# Fitting a minibinder to ribosomal protein L29

A site that mixes greasy side chains, exposed backbone and positive charge asks several things of a binder at once. Hydrophobic surface needs covering, while polar groups that lose their water need new partners. Our target, 50S ribosomal protein L29 from unclassified Acidobacteriota, poses this problem across a loop and the neighboring helices.

Target sequence: MGFMGGSAPAMASQICEGFILVSLATLKGLTPAELNMLRVEVEKLLREVRATTPAGDDAPANQVRNRKIARLSSAMQVVSSKLVTRS

Starting minibinder, 91 residues: SSPPEVFEKALNYLKKLLKKYPIPQIANILYVVSQVSIAFKRGELSNKETIMDLNLVINATRDVIEEMPEIDPKDLERLIEILEEIKKLLQ

The predicted pose of the binder on its target:
């Protein structure tokens, strides 16, 4: 229970670096308030990473950026699906 | 084999991988597969939701292959095969 990594910002940072994988199973222990806190921190990092613009010919830097975006985007999708109640 | 049996196969394999490669990325994959297995057995995830979580693990495993050249990619490709086997049984 509670955030992997000790806080929502720490968890989001570790998701970004690929040390924490967000899944439906791993989020079941978070409350809606905790899920929303995580969503906010992941969204913030996603905006920051998207604002990064490596040189167009710097393939390694672009690859790192793309992996971070993919990990954060995936986490956003999973967290958002947990927060949305269907009727 | 049943989905729980193949989950155990995946978990046992991941424990061996963690001993060979004691890095956070492998530890996290082991943790997530363990949580998916528990949630599936408890009926807390549908087959579709379980497949979605397993796809997330497979994608993360492929990222490790790309990011960590010191890991023999065959070791992680074997994990992906086991996870794909679970997905087939759930369809």
């Amino acid at each position: 229970m509670g955030f992997m990594g000790g806080s929502a910002p720490a968890m989001a940072s570790q998701i970004c670096e690929g040390f924490i994988l967000v899944s439906l199973a791993t989020l079941k222990g978070l409350t809606p308030a905790e899920l929303n806190m995580l969503r906010v921190e992941v969204e913030k990092l996603l905006r920051e990473v998207r604002a990064t613009t490596p040189a167009g010919d710097d393939a390694p830097a672009n690859q790192v950026r793309n992996r971070k975006i993919a990990r954060l985007s995936s986490a956003m999708q999973v967290v958002s699906s947990k927060l949305v109640t269907r009727s | 084999s049943s989905p729980p049996e193949v989950f155990e196969k995946a978990l046992n394999y991941l424990k061996k991988l963690l001993k060979k490669y004691p890095i956070p990325q492998i530890a996290n994959i082991l943790y997530v597969v363990s949580q998916v297995s528990i949630a599936f057995k408890r009926g807390e995830l549908s087959n579709k939701e379980t497949i979605m979580d397993l796809n997330l693990v497979i994608n993360a495993t492929r990222d490790v292959i790309e990011e960590m050249p010191e890991i023999d990619p065959k070791d992680l490709e074997r994990l992906i095969e086991i996870l794909e086997e679970i997905k087939k049984l759930l369809q």

All structures and outcomes here are computed predictions, not measurements.

At the start, binder helix 2 lies along the target's F19, I20, L21, A25 and T26. Helix 3 meets the target's L21, S23 and L24, and reaches its R67 and R71. Each candidate makes one change to the reference, the best design so far, and only an improvement is carried forward. Residues belong to the binder unless identified as the target's.

## 1. E66W

Here's the takeaway for E66W: predicted binding holds steady. On helix 3, E66 only grazes target R67. Tryptophan rests against target Q63 and R67, and binder D63 gains a salt bridge to that arginine. Extra contact need not bring a net benefit, and the reference keeps E66.

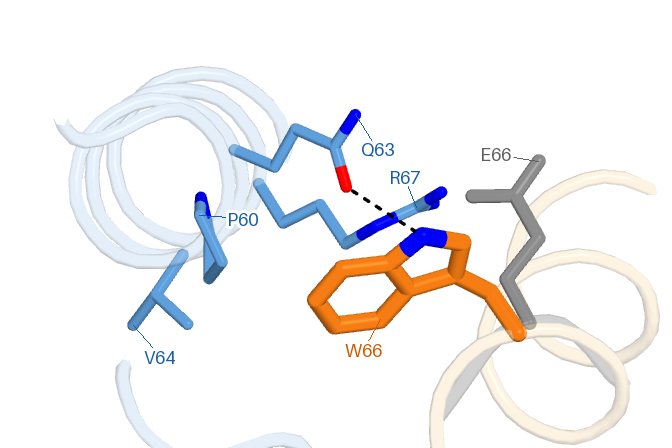
E66W beside target P60, Q63, V64 and R67, with the old side chain gray, the new one orange and target residues blue. Here and below, any dashes link polar atoms that lie close in one sampled model; the text counts only contacts that most of the models share.

## 2. M52Y

With M52Y, the binder likely ranks above the reference in predicted binding. M52, on helix 3, has no lasting contact with the target, whereas tyrosine reaches target L24 and V78. Its broad ring plausibly helps by covering these hydrophobic side chains. Binder D53 also gains a hydrogen bond to target S23. This candidate becomes the reference.

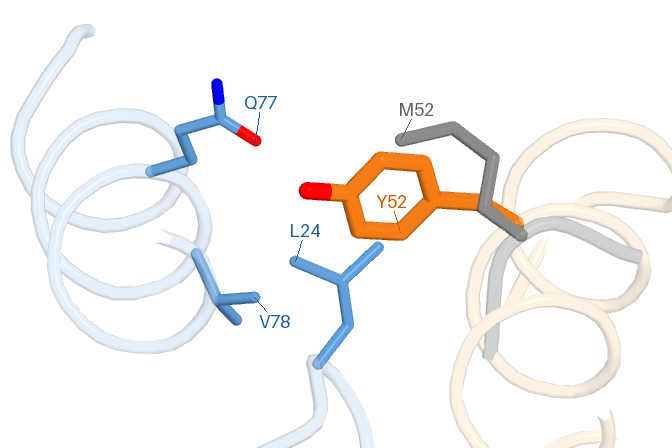
M52Y with target L24, Q77 and V78.

## 3. Y52E

It seems that Y52E, placed in the reference, is unfavorable to modelled binding. Glutamate gives up target V78 and only brushes target L24, while binder Q25 and N28 lose contact with target F19. A carboxylate is probably a poor cover for the patch under the ring. Y52 stays.

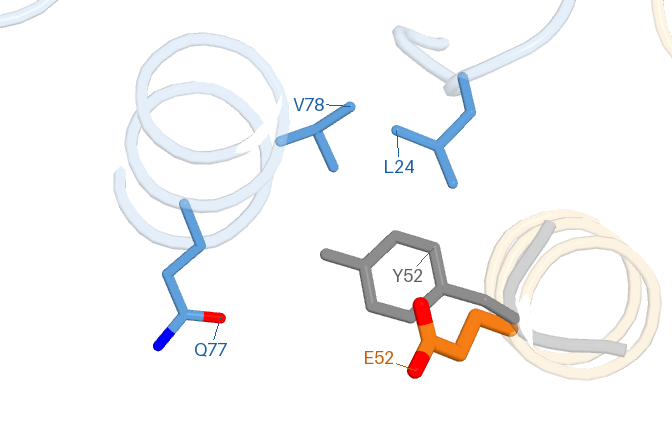
Y52E with target L24, Q77 and V78.

## 4. L56P

The takeaway for L56P is that predicted binding deteriorates sharply. L56 sits within helix 3 against target S23, and with proline there the binder cannot be placed reliably. Proline lacks the backbone amide hydrogen that a helix uses, so it may distort this part of the binding face. L56 stays.

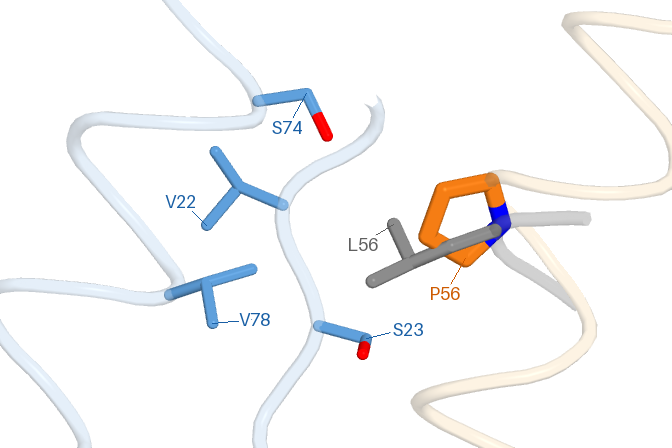
L56P with target V22, S23, S74 and V78.

## 5. N28E

With N28E, the design is expected to bind better than the reference. On helix 2, N28 already touches target F19 and I20 and hydrogen-bonds to the backbone of target L21. Glutamate retains all this and also lies against L21, so its extra length may improve the fit to the loop.

The gain comes despite lost contacts between Q25 and target F19, D53 and target S23, and V57 and target L21. The reference now carries M52Y+N28E.

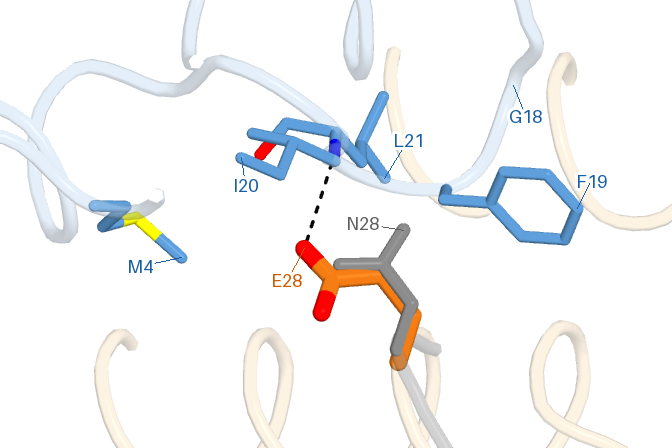
N28E with target M4, G18, F19, I20 and L21.

## 6. E28W

E28W appears strongly unfavorable to computed binding. Tryptophan keeps target F19 and I20 and adds target M4, but leaves target L21 and hydrogen-bonds to the backbone of F19 instead. Binder P24 also loses target F19. The bulky ring may be unable to settle against the loop as glutamate does. E28 stays.

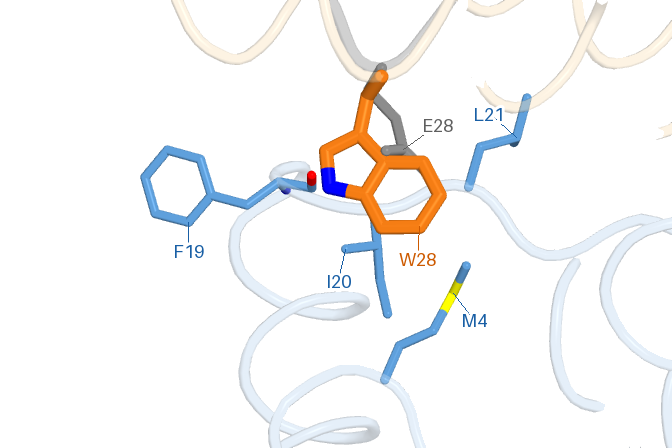
E28W with target M4, F19, I20 and L21.

## 7. R78K

For R78K, the takeaway is that predicted binding is about the same. Neither side chain at this helix 4 position holds a contact with the target, and the positive charge is conserved. The reference keeps R78.

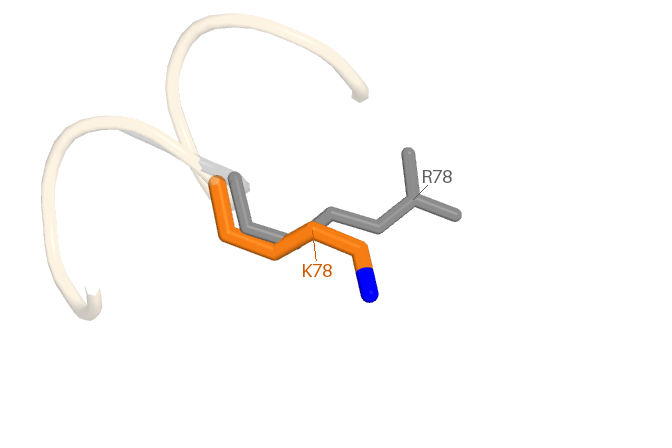
R78K, with no target residue near enough to draw.

## 8. Y52R

With Y52R, the binder likely ranks alongside the reference in modelled binding. Tyrosine's contacts with target L24 and V78 give way to hydrogen bonds with target S81 and the backbone of target Q77. These polar bonds may repay the lost packing, a compensation that glutamate lacks here. Y52 stays.

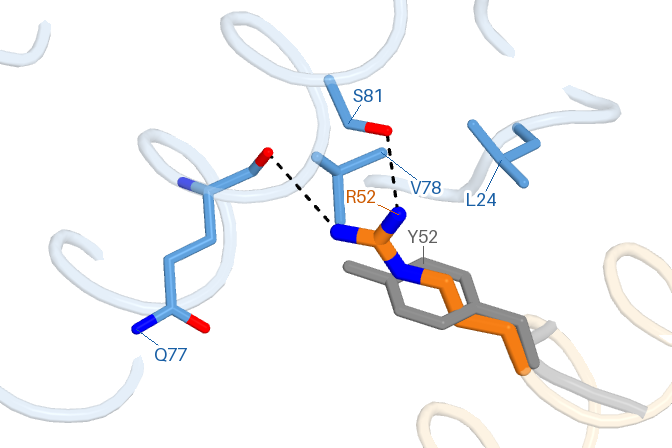
Y52R with target L24, Q77, V78 and S81.

## 9. Q35M

It seems that Q35M is inconsequential for predicted binding. Glutamine and methionine both lean on target T26 from helix 2, suggesting that their similar reach matters more than their polarity. The change is not kept.

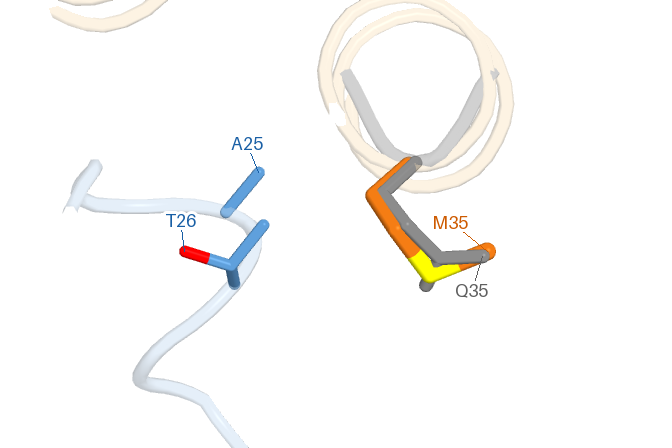
Q35M with target A25 and T26.

## 10. L45M

Here's the takeaway for L45M: computed binding hardly moves. From a binder loop, L45 skims target L24 and A25. Methionine settles more fully against A25, apparently too small a difference to matter. L45 stays.

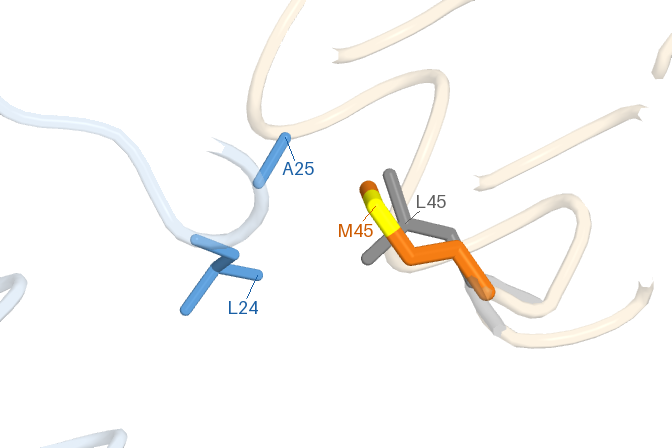
L45M with target L24 and A25.

## 11. E28K

With E28K, the design is predicted to bind about as well as the reference. Lysine still lies against target F19, I20 and L21, although the backbone hydrogen bond moves from target L21 to G18. Elsewhere, D53 regains its bond to target S23, P24 loses target F19, and the salt bridges from E66 to target R67 and from E67 to target R71 disappear.

Since reversing the charge is tolerated, shape probably matters more here. Glutamate and lysine share a flexible chain that rests on target L21, packing that asparagine and tryptophan both lack. E28 stays.

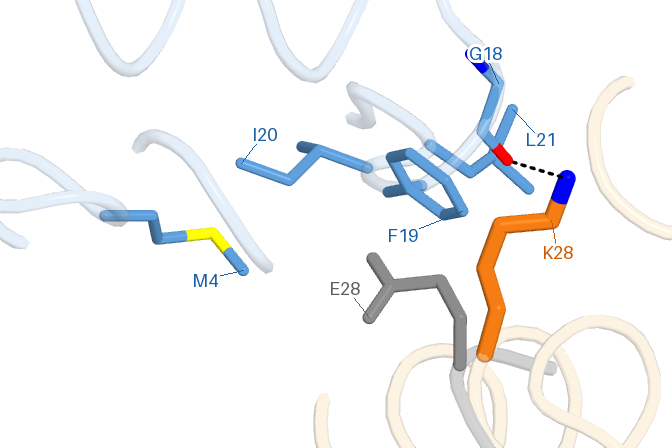
E28K with target M4, G18, F19, I20 and L21.

## 12. E49R

Placed in the reference, E49R seems highly unfavorable to predicted binding. E49 on helix 3 lies against target L24. With arginine, the binder docks differently, and the new side chain touches target T31 and hydrogen-bonds to the backbone of target G29. Its greater length or opposite charge may disfavor the original arrangement. E49 stays.

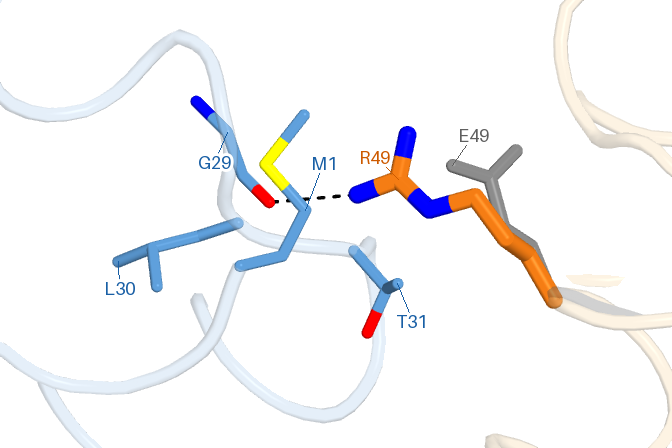
E49R with target M1, G29, L30 and T31, the old binder overlaid on the new pose.

## 13. D53V

The takeaway for D53V is a steep fall in predicted binding. From helix 3, D53 nestles against target S23 and L24 and hydrogen-bonds to the backbone of target L24 and A25. The valine variant yields no trustworthy docking arrangement. Aspartate suits the free amide groups at the start of a helix, and valine would presumably leave them without a partner. D53 stays.

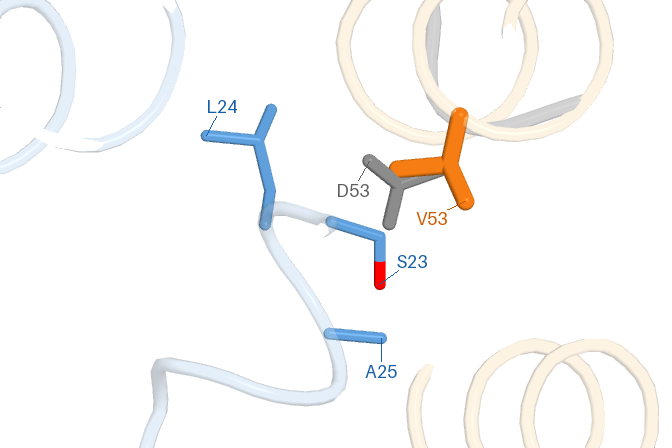
D53V overlaid on the earlier design's pose, with target S23, L24 and A25.

## 14. V32I

With V32I, the binder likely ranks far below the reference in computed binding. Both side chains touch target L21 and T26 from helix 2, so the contacts do not explain the drop. There may simply be no room for another carbon. V32 stays.

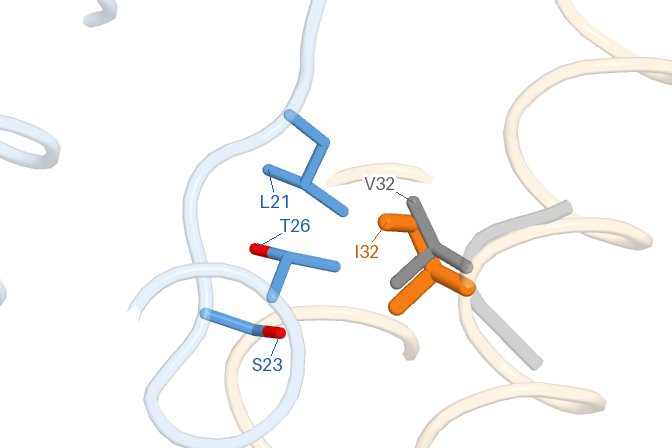
V32I with target L21, S23 and T26.

## 15. E49V

It seems that E49V is unfavorable to modelled binding. Valine touches target L24 as glutamate does, but V36 loses target A25 and E67 loses its salt bridge to target R67. These losses suggest a subtle shift across the interface, so a hydrophobic neighbor does not always call for a hydrophobic partner. E49 stays.

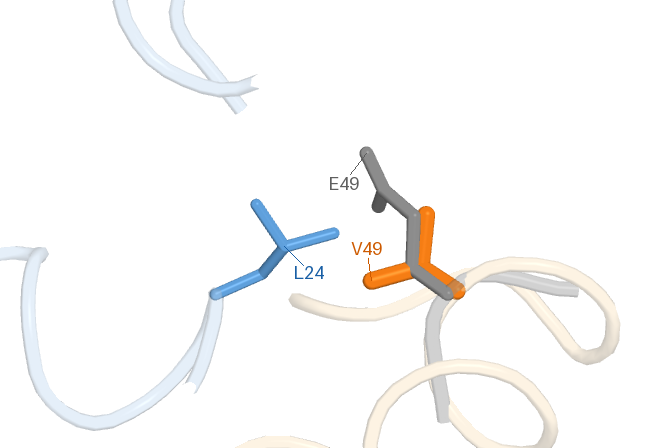
E49V with target L24.

## 16. E49D

Here's the takeaway for E49D: expected binding holds steady. Aspartate preserves the contact with target L24, and Q25 regains target F19. Both acids fare better than valine or arginine, which suggests a preference for negative charge, although no salt bridge from this position accounts for it. The reference keeps E49.

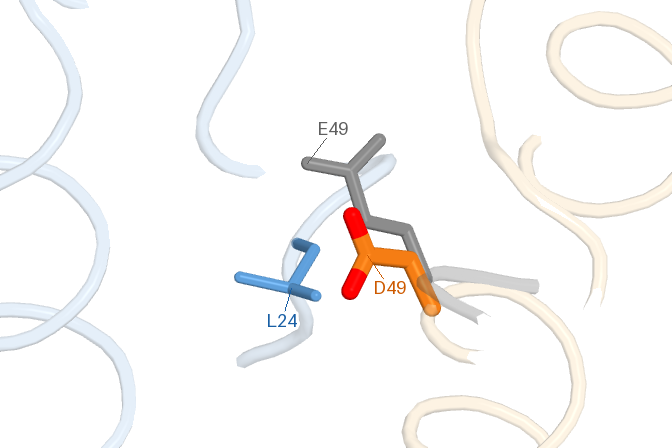
E49D with target L24.

## 17. D63M

With D63M, the design is predicted to outrank the reference as a binder. In the reference, D63 on helix 3 has no persistent target contact, whereas methionine lies against target R67 and R71. Contacts also return between Q25 and target F19 and between V57 and target L21. Arginine offers a hydrocarbon stem as well as a charged tip, and flexible methionine may exploit that surface while nearby glutamates pair with the charges. The change is kept.

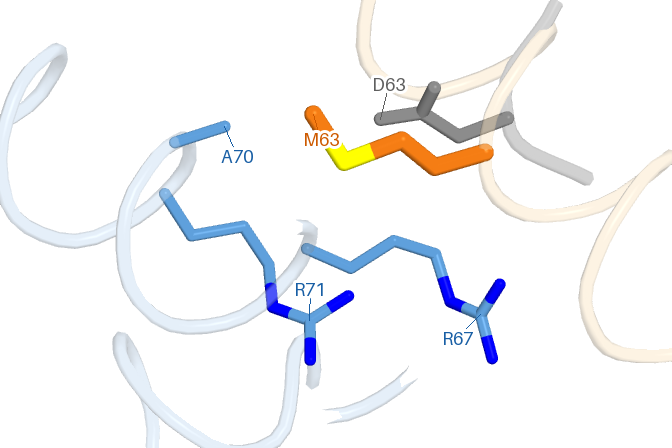
D63M with target R67, A70 and R71.

## What this target wants from a binder

The best design carries N28E+M52Y+D63M. It is predicted to bind far better than the starting design, and its interface is modelled with confidence.

Final sequence: SSPPEVFEKALNYLKKLLKKYPIPQIAEILYVVSQVSIAFKRGELSNKETIYDLNLVINATRMVIEEMPEIDPKDLERLIEILEEIKKLLQ

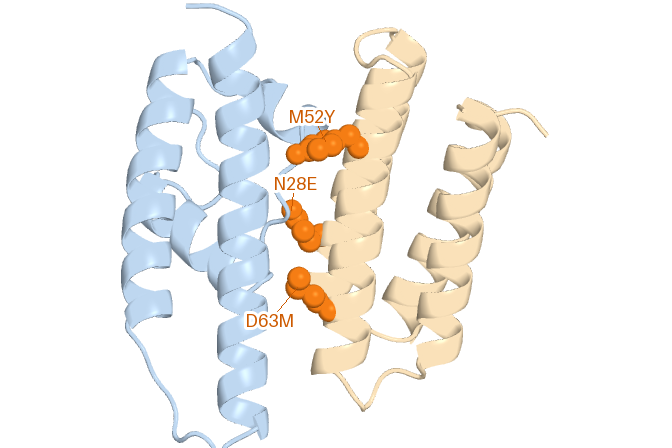
The final complex, with the target pale blue, the binder pale orange and the side chains of N28E+M52Y+D63M as orange spheres.

Along helix 2, the predictions favor a long, flexible side chain at position 28, glutamate or lysine, against target F19, I20 and L21. They favor keeping valine at 32 beside target L21 and T26, while position 35 accepts glutamine or methionine.

Along helix 3, they favor aspartate at 53 for the backbone of target L24 and A25, an acid at 49, and retaining leucine at 56. Position 52 does well with tyrosine covering target L24 and V78, or with arginine making hydrogen bonds nearby. Target R67 and R71 are best served by methionine at 63, alongside salt bridges from E66 and E67.

The predictions argue most strongly against tryptophan at 28, isoleucine at 32, arginine at 49, valine at 53 and proline at 56. They also disfavor valine at 49 and glutamate at 52.